Student: The target is antibiotic biosynthesis monooxygenase from a Caldilineaceae bacterium.

Target sequence: MTHARFVYVHLQPDKIDNAIALFRHTILPATQEQTGFQGARLLVDRTSAQGVIVTLWESEAAMHATEASGYLGEQLAKLGELFSAPPTRAAYELAISV

Starting antibody Fv, numbered sequentially along each chain: VH: QVQLQESGPGLVKPSETLSLTCTVSGGSISDLDYSWGWIRQPPGKGLEWIGSILNGEITLYNPSLKSRVTISVDTSKNQFSLKMNSMTAADTAVYYCARKEMFESRDVPGQTFEVFDYWGQGTLVTVSS VL: QSALTQPPSVSGAPGQRVAISCTGSSANVGFRRYIHWYQQLPRTAPKLLIYGSSNRPSGVPDRFSGSQSGTSASLVITGLQPEDEADYFCQSSDSGYTYAVFGTGTKVTVL

Folding the sequences together gives this model.
Amino acid sequence: MTHARFVYVHLQPDKIDNAIALFRHTILPATQEQTGFQGARLLVDRTSAQGVIVTLWESEAAMHATEASGYLGEQLAKLGELFSAPPTRAAYELAISV
Amino acid sequence: QVQLQESGPGLVKPSETLSLTCTVSGGSISDLDYSWGWIRQPPGKGLEWIGSILNGEITLYNPSLKSRVTISVDTSKNQFSLKMNSMTAADTAVYYCARKEMFESRDVPGQTFEVFDYWGQGTLVTVSS
Amino acid sequence: QSALTQPPSVSGAPGQRVAISCTGSSANVGFRRYIHWYQQLPRTAPKLLIYGSSNRPSGVPDRFSGSQSGTSASLVITGLQPEDEADYFCQSSDSGYTYAVFGTGTKVTVL
């Protein structure tokens, strides 16, 4: 069962493009090598400087393995100096996708 | 057709600072789709990545060179630059600037890879008194 | 100091097959990461040849192929041509995809 992790990020307003660049050029390539990875989206609201990192995983176990190994923490640390507040996260089963 | 061209001195004295500039044409250094890097090659030897810059601000450096290297951007001139302090004879090399671009996998839908796809012609820098 | 080791040279006659290995450790690169290959003709800048271990960019002849297994990757040239005489470099990244790492390089000689 495909699972999705949503990581809600709070960015400094002048750091949004830096976060996009770090995600594109360092985080995404590393994440693509994780077992069970199936896709990602980075969503940003430039007015509020809020963002959402969505990652899709082939199973709940694959998703949790990235947390248990410390992998997720390592990727979020790359963005750490760009945050205005600590990130939060939630996970969901992917019930419908188009 | 992006083109990259290195410019700077071909000769640097020991202990002095190297300054090189890469001029980009046919594309923008401000495009978030790309990152920009410096790679060097001592004569007859292999390639060594020096560092890259993302979005004109985020620098990534080879850990073995980090203490001596600064990469910067001048967006008004569409240029990015390398400064390397405390040059020695071991730093004699051809210096390349290059663009890193995302290429899509032919086999796995949605999978991508970041590769150096466009390189400048290179400029030889000799460190000698 | 490269984490990616290649043989210094390989040779073959025209029409033959040559293979170039690129070996990393499990702690750095190679077995979990994708390997890219660059061809450097004499006195020219490197050119992308293979990306993501096995993908061939547009314009690269199909006699060039790449594969990866374990901590090793391989570039194979079949139907070797005189113009294939060049240096070949593999490239990967550190575990965090922050730093680029090049292999030690292999000179291909066409006899």
């Amino acid at each position: 069962m495909t699972h999705a992790r949503f990581v809600y990020v709070h960015l400094q307003p002048d750091k949004i493009d830096n976060a996009i660049a770090l995600f594109r050029h360092t985080i995404l390539p590393a994440t693509q090598e994780q077992t069970g990875f199936q896709g990602a989206r980075l969503l940003v609201d430039r007015t509020s400087a809020q963002g959402v990192i969505v990652t899709l995983w082939e199973s709940e176990a694959a998703m949790h393995a990235t947390e248990a190994s410390g992998y997720l923490g390592e990727q979020l640390a790359k963005l750490g100096e760009l945050f205005s507040a600590p990130p939060t996260r939630a996970a969901y089963e992917l019930a419908i996708s188009v | 057709q992006v083109q990259l061209q290195e410019s700077g001195p071909g000769l640097v004295k020991p202990s002095e600072t190297l300054s090189l500039t890469c001029t980009v044409s046919g594309g923008s250094i401000s495009d978030l789709d790309y990152s920009w890097g410096w790679i060097r090659q001592p004569p007859g030897k292999g390639l060594e990545w020096i560092g890259s810059i993302l979005n004109g601000e985020i620098t990534l450096y080879n850990p073995s060179l980090k203490s001596r290297v600064t990469i910067s951007v001048d967006t008004s001139k569409n240029q990015f630059s390398l400064k390397m302090n405390s040059m020695t004879a071991a730093d004699t090399a051809v210096y390349y600037c290059a663009r890193k671009e995302m290429f899509e996998s032919r086999d796995v839908p949605g999978q991508t890879f970041e590769v150096f796809d466009y390189w400048g012609q290179g400029t030889l820098v000799t460190v000698s008194s | 100091q490269s984490a990616l080791t290649q043989p210094p040279s390989v040779s073959g006659a025209p029409g033959q097959r040559v293979a170039i290995s690129c070996t990393g450790s499990s702690a750095n690169v190679g077995f979990r990461r994708y390997i890219h290959w660059y061809q450097q003709l004499p006195r020219t800048a490197p050119k992308l040849l293979i990306y993501g271990s096995s993908n061939r960019p547009s314009g690269v002849p199909d006699r060039f192929s790449g594969s990866q297994s374990g901590t090793s990757a391989s570039l194979v040239i079949t139907g070797l041509q005189p113009e294939d005489e060049a240096d070949y470099f593999c490239q990967s990244s550190d575990s965090g995809y922050t730093y680029a790492v090049f292999g030690t390089g292999t000179k291909v000689t066409v006899l």

Tutor: All structures and binding effects here are predicted by computation, and none is measured.

Student: The first candidate is heavy S35N, in CDR-H1, where the serine rests against target H25. How does it fare?

Tutor: It ranks far worse than the starting design, which remains the reference. No reliable binding pose emerges, so I can only infer that the larger amide crowds H25.

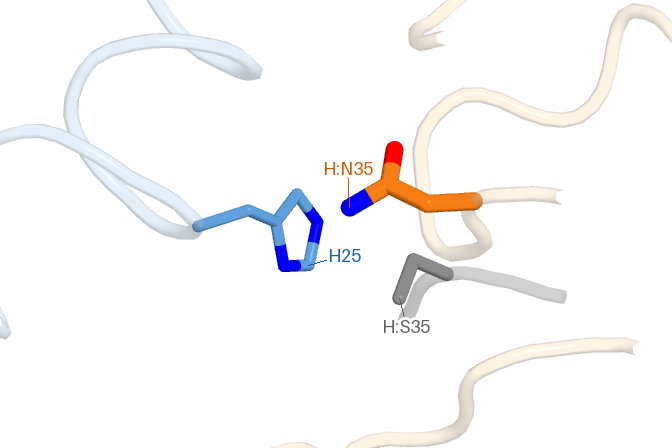
Heavy S35N beside target H25, with the old side chain gray, the new one orange and target residues blue. In every panel, a dashed line is a polar contact in that particular model; some don't hold up in repeat predictions, and the text doesn't count them.

Student: What about its neighbor, heavy Y34N? The tyrosine only grazes target H25.

Tutor: Predicted affinity is lower. Asparagine grazes H25 too, so the contacts don't explain the loss. The ring may help support the loop.

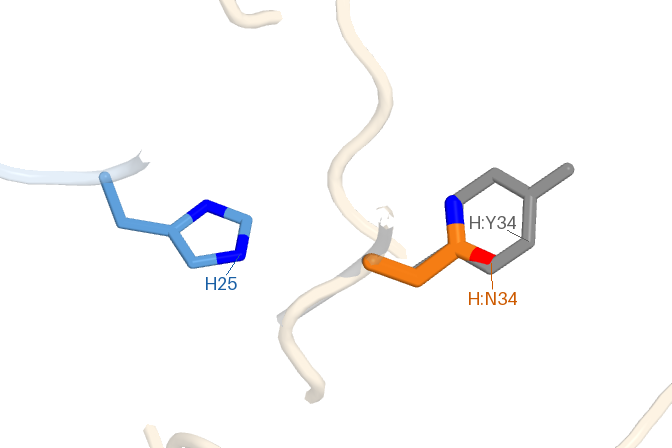
Heavy Y34N with target H25.

Student: Light Y97, in CDR-L3, lies across target T26, P29, A30 and E33 and hydrogen bonds to E33. What does Y97S do?

Tutor: The predicted effect is strongly negative. Serine merely brushes target H25 and P29, and light G96 loses its backbone hydrogen bond to target K78. Serine is probably too small to cover this helical surface.

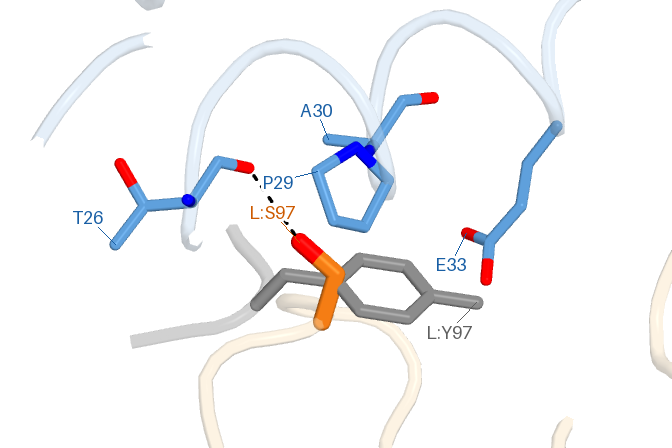
Light Y97S with target T26, P29, A30 and E33.

Student: Heavy M102, in CDR-H3, leans on target R24. And M102D?

Tutor: It is far inferior by the score. Aspartate forms a salt bridge with R24, and heavy E57 gains one with target K15, but heavy T112 loses its hydrogen bonds to target Q32. The new charge pairs apparently cannot replace those bonds and methionine's packing.

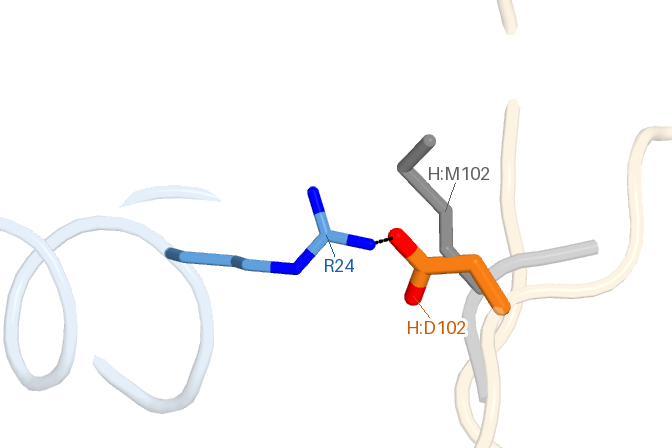
Heavy M102D with target R24.

Student: Next is heavy L32F in CDR-H1. Leucine contacts target D17, and its backbone hydrogen bonds to target H25.

Tutor: That ranks worse. Phenylalanine keeps both interactions and reaches target I20 and A21, while heavy E57 again pairs with target K15. Extra contacts don't account for a decline, though the rigid ring may fit awkwardly.

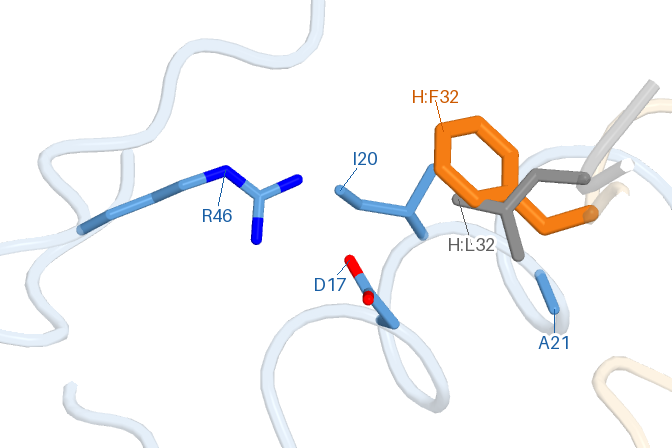
Heavy L32F with target D17, I20, A21 and R46.

Student: Heavy Q111, in CDR-H3, hardly reaches target Q32. What happens with Q111R?

Tutor: Predicted affinity is higher, and this candidate becomes the reference. Arginine settles against Q32, and heavy L32 picks up target I20. The longer side chain likely closes a gap, and its charge may suit nearby target E33, although it makes no salt bridge there.

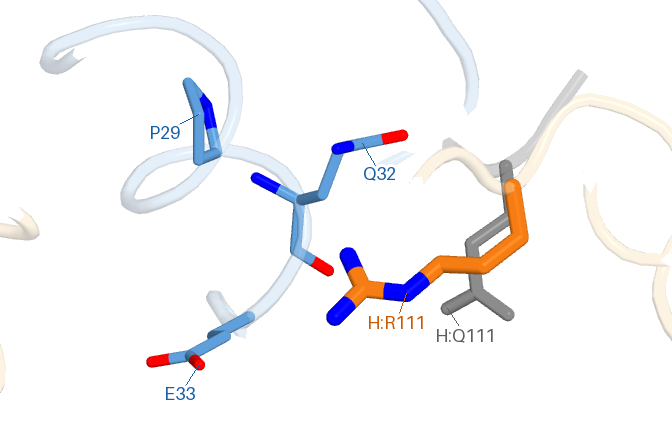
Heavy Q111R with target P29, Q32 and E33.

Student: Heavy D33, in CDR-H1, meets target R24 through packing, a backbone hydrogen bond and a salt bridge. How does D33N compare?

Tutor: The two rank about equally, so the reference keeps aspartate. Asparagine preserves the packing and backbone bond and replaces the salt bridge with a hydrogen bond. Shape and polarity seem to matter more here than charge.

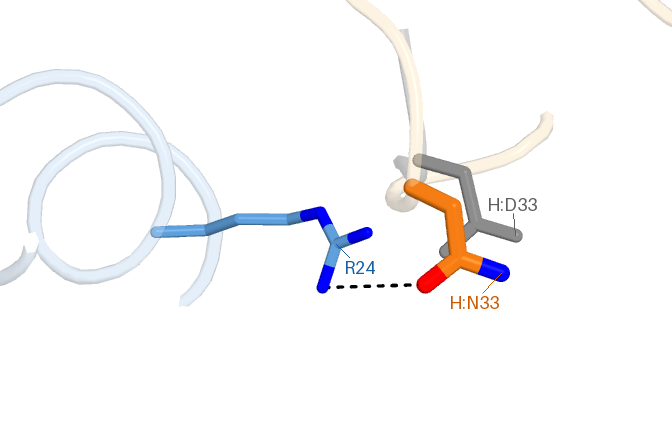
Heavy D33N with target R24.

Student: In CDR-H2, heavy L54 sits against target A21, L22 and H25. What about L54H?

Tutor: It ranks much worse, and the complex has no dependable pose. A polar ring is plausibly a poor match for the hydrophobic patch formed by A21 and L22.

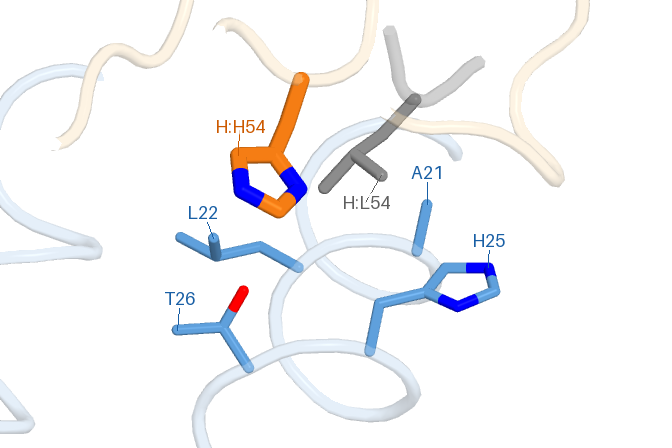
Heavy L54H with target A21, L22, H25 and T26.

Student: Light R32, in CDR-L1, lies against target E33. How does R32W do?

Tutor: The predicted effect is negative. Tryptophan makes only glancing contact with E33. A flexible, positive side chain probably suits that glutamate better than a bulky neutral ring.

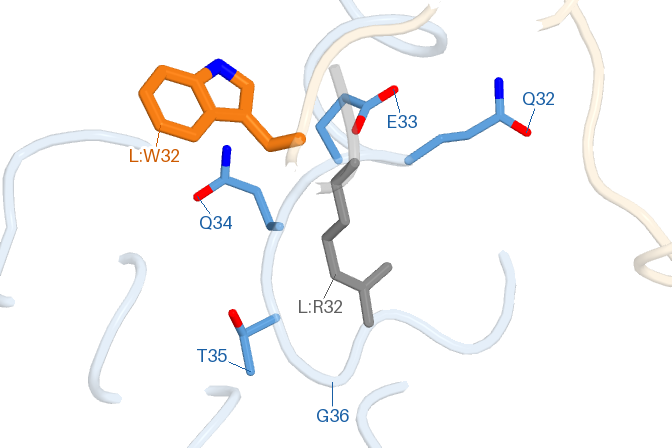
Light R32W with target Q32, E33, Q34, T35 and G36.

Student: Then heavy E114W, in CDR-H3? The glutamate both touches and hydrogen bonds to target H25.

Tutor: This candidate is inferior by the score. Tryptophan contacts target R24 and H25 and bonds to the R24 backbone, but the hydrogen bond to H25 is gone. Heavy D33 also loses its packing and backbone bond with R24, and heavy L32 leaves target I20. The ring seems to gain its contacts by displacing CDR-H1.

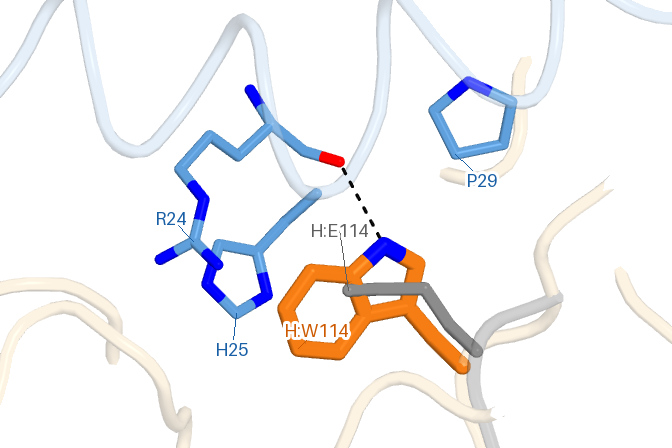
Heavy E114W with target R24, H25 and P29.

Student: Back at light Y97, which spans target T26, P29, A30 and E33, what does Y97A give?

Tutor: Lower predicted affinity. Alanine retains P29 and A30 but gives up T26 and E33, hydrogen bond included. Like serine, it looks too short, though its remaining nonpolar contacts may explain the milder loss.

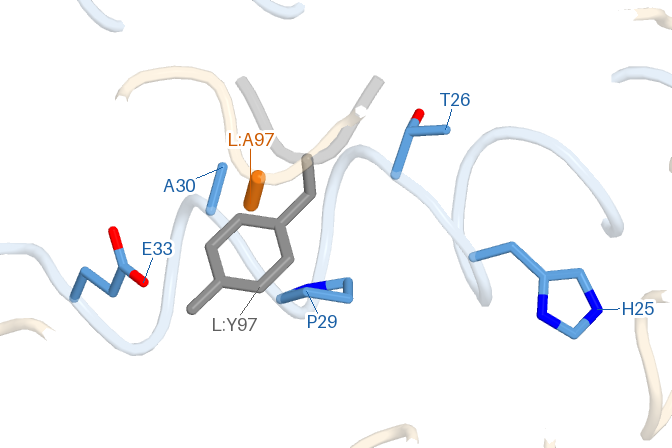
Light Y97A with target H25, T26, P29, A30 and E33.

Student: In the reference, light R33 of CDR-L1 rests on target E33 and forms a salt bridge with it. What about R33V?

Tutor: It ranks worse. Valine scarcely reaches E33 and the salt bridge disappears, which suggests that length and positive charge are useful here.

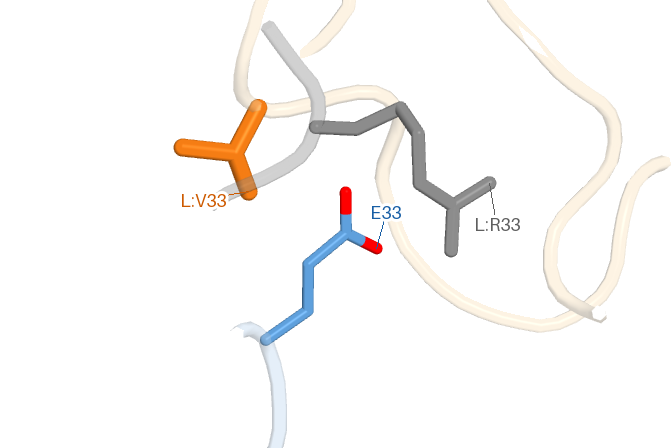
Light R33V with target E33.

Student: And light Y97H, replacing that same tyrosine over target T26, P29, A30 and E33?

Tutor: It is superior by the score and becomes the reference, joining heavy Q111R. Histidine keeps all of that packing and the hydrogen bond to E33. Given serine and alanine, the site appears to favor a ring that can donate a hydrogen bond. Why histidine beats tyrosine isn't evident from the contacts.

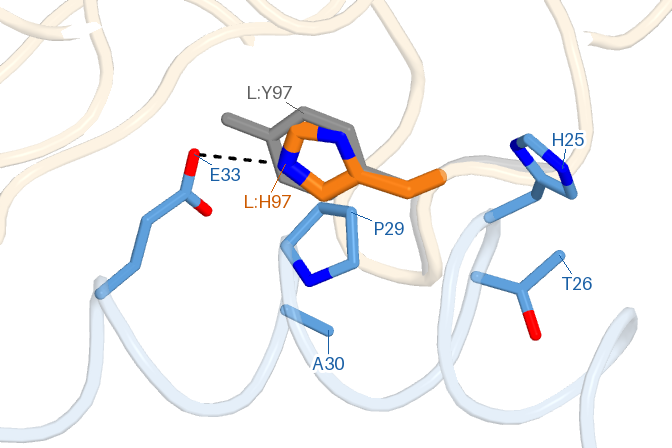
Light Y97H with target H25, T26, P29, A30 and E33.

Student: What if heavy M102, still against target R24, is changed by M102W?

Tutor: Predicted affinity is far lower, and the antibody shifts on the target. Tryptophan lands on target H25, heavy D33 gains contact and a hydrogen bond there, and heavy L54 reaches target T26. Meanwhile heavy L32 and D33 lose their backbone bonds, and L32 leaves target I20. With aspartate also disfavored, this position seems to need a slender, flexible, nonpolar side chain.

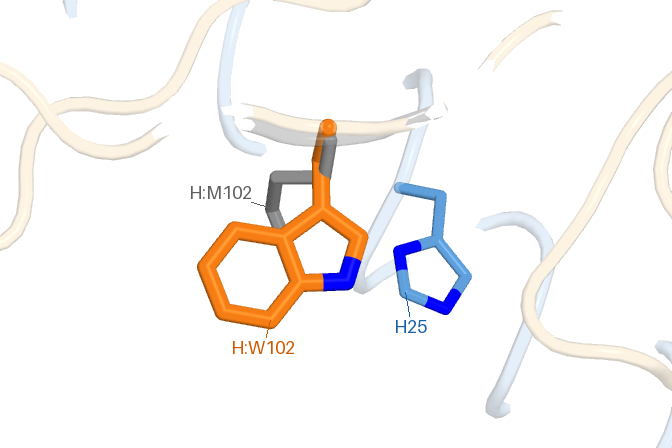
Heavy M102W with target H25, the old binder laid onto the new pose.

Student: Heavy E101, in CDR-H3, has no consistent contact with the target. What does E101T do?

Tutor: The predicted effect is positive, so the reference takes this mutation too. Threonine only skims target R24, too little to explain the gain. Removing a charge or adding a branched side chain might steady the loop.

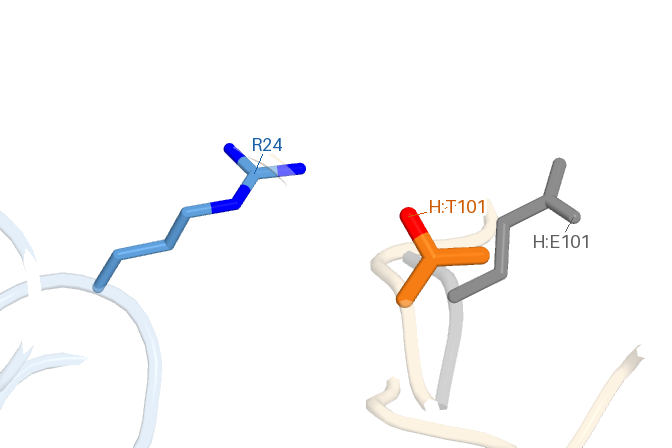
Heavy E101T with target R24.

Student: Heavy E57, in CDR-H2, has a salt bridge with target K15, and both touches and hydrogen bonds to target N18. How about E57F?

Tutor: That ranks far worse, with no trustworthy pose to inspect. Phenylalanine can supply neither the charge nor the hydrogen bond, which is the likely cost at this polar spot.

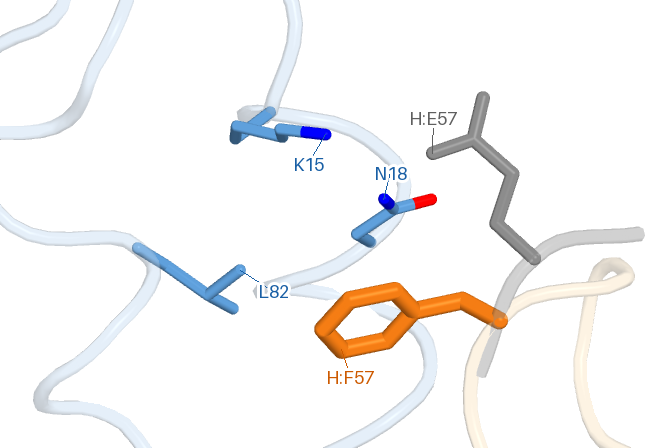
Heavy E57F with target K15, N18 and L82.

Student: Which design is best overall?

Tutor: The one with heavy E101T + heavy Q111R + light Y97H. It ranks far better than the start, and its interface is predicted with confidence.

Final sequence: VH: QVQLQESGPGLVKPSETLSLTCTVSGGSISDLDYSWGWIRQPPGKGLEWIGSILNGEITLYNPSLKSRVTISVDTSKNQFSLKMNSMTAADTAVYYCARKTMFESRDVPGRTFEVFDYWGQGTLVTVSS VL: QSALTQPPSVSGAPGQRVAISCTGSSANVGFRRYIHWYQQLPRTAPKLLIYGSSNRPSGVPDRFSGSQSGTSASLVITGLQPEDEADYFCQSSDSGHTYAVFGTGTKVTVL

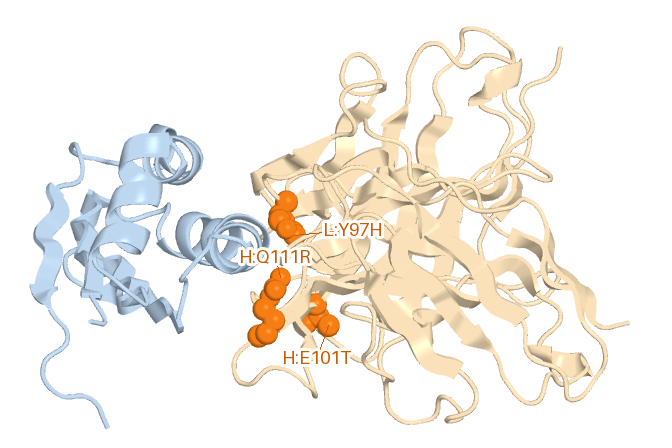
The final complex, with the target pale blue, the binder pale orange and side chains that differ from the start as orange spheres.

Student: So what does this target want from a binder?

Tutor: The predictions favor close coverage of the largely helical stretch from target K15 to E33. Around target H25, they favor small serine at heavy 35, hydrogen-bonding glutamate at heavy 114, and leucine at heavy 54, which also covers target A21 and L22. Leucine at heavy 32 and tyrosine at heavy 34 are preferred, and both bond to H25 through their backbones in the final design. Target R24 suits methionine at heavy 102 and either aspartate or asparagine at heavy 33, with threonine favored over glutamate at heavy 101. Target K15 and N18 suit an acidic heavy 57.

Near target Q32 and E33, the predictions favor arginines at heavy 111, light 32 and light 33, with the hydrogen bonds from heavy T112 preserved. Light 97 does best with a polar ring, especially histidine, spanning target T26 to E33.

They disfavor shrinking light 97 or light 33, enlarging heavy 35, and putting histidine at heavy 54 or aspartate at heavy 102. Every newly introduced phenylalanine or tryptophan ranks worse, even when it adds contacts, so keeping the existing hydrogen bonds and fit appears to count for more than adding bulk.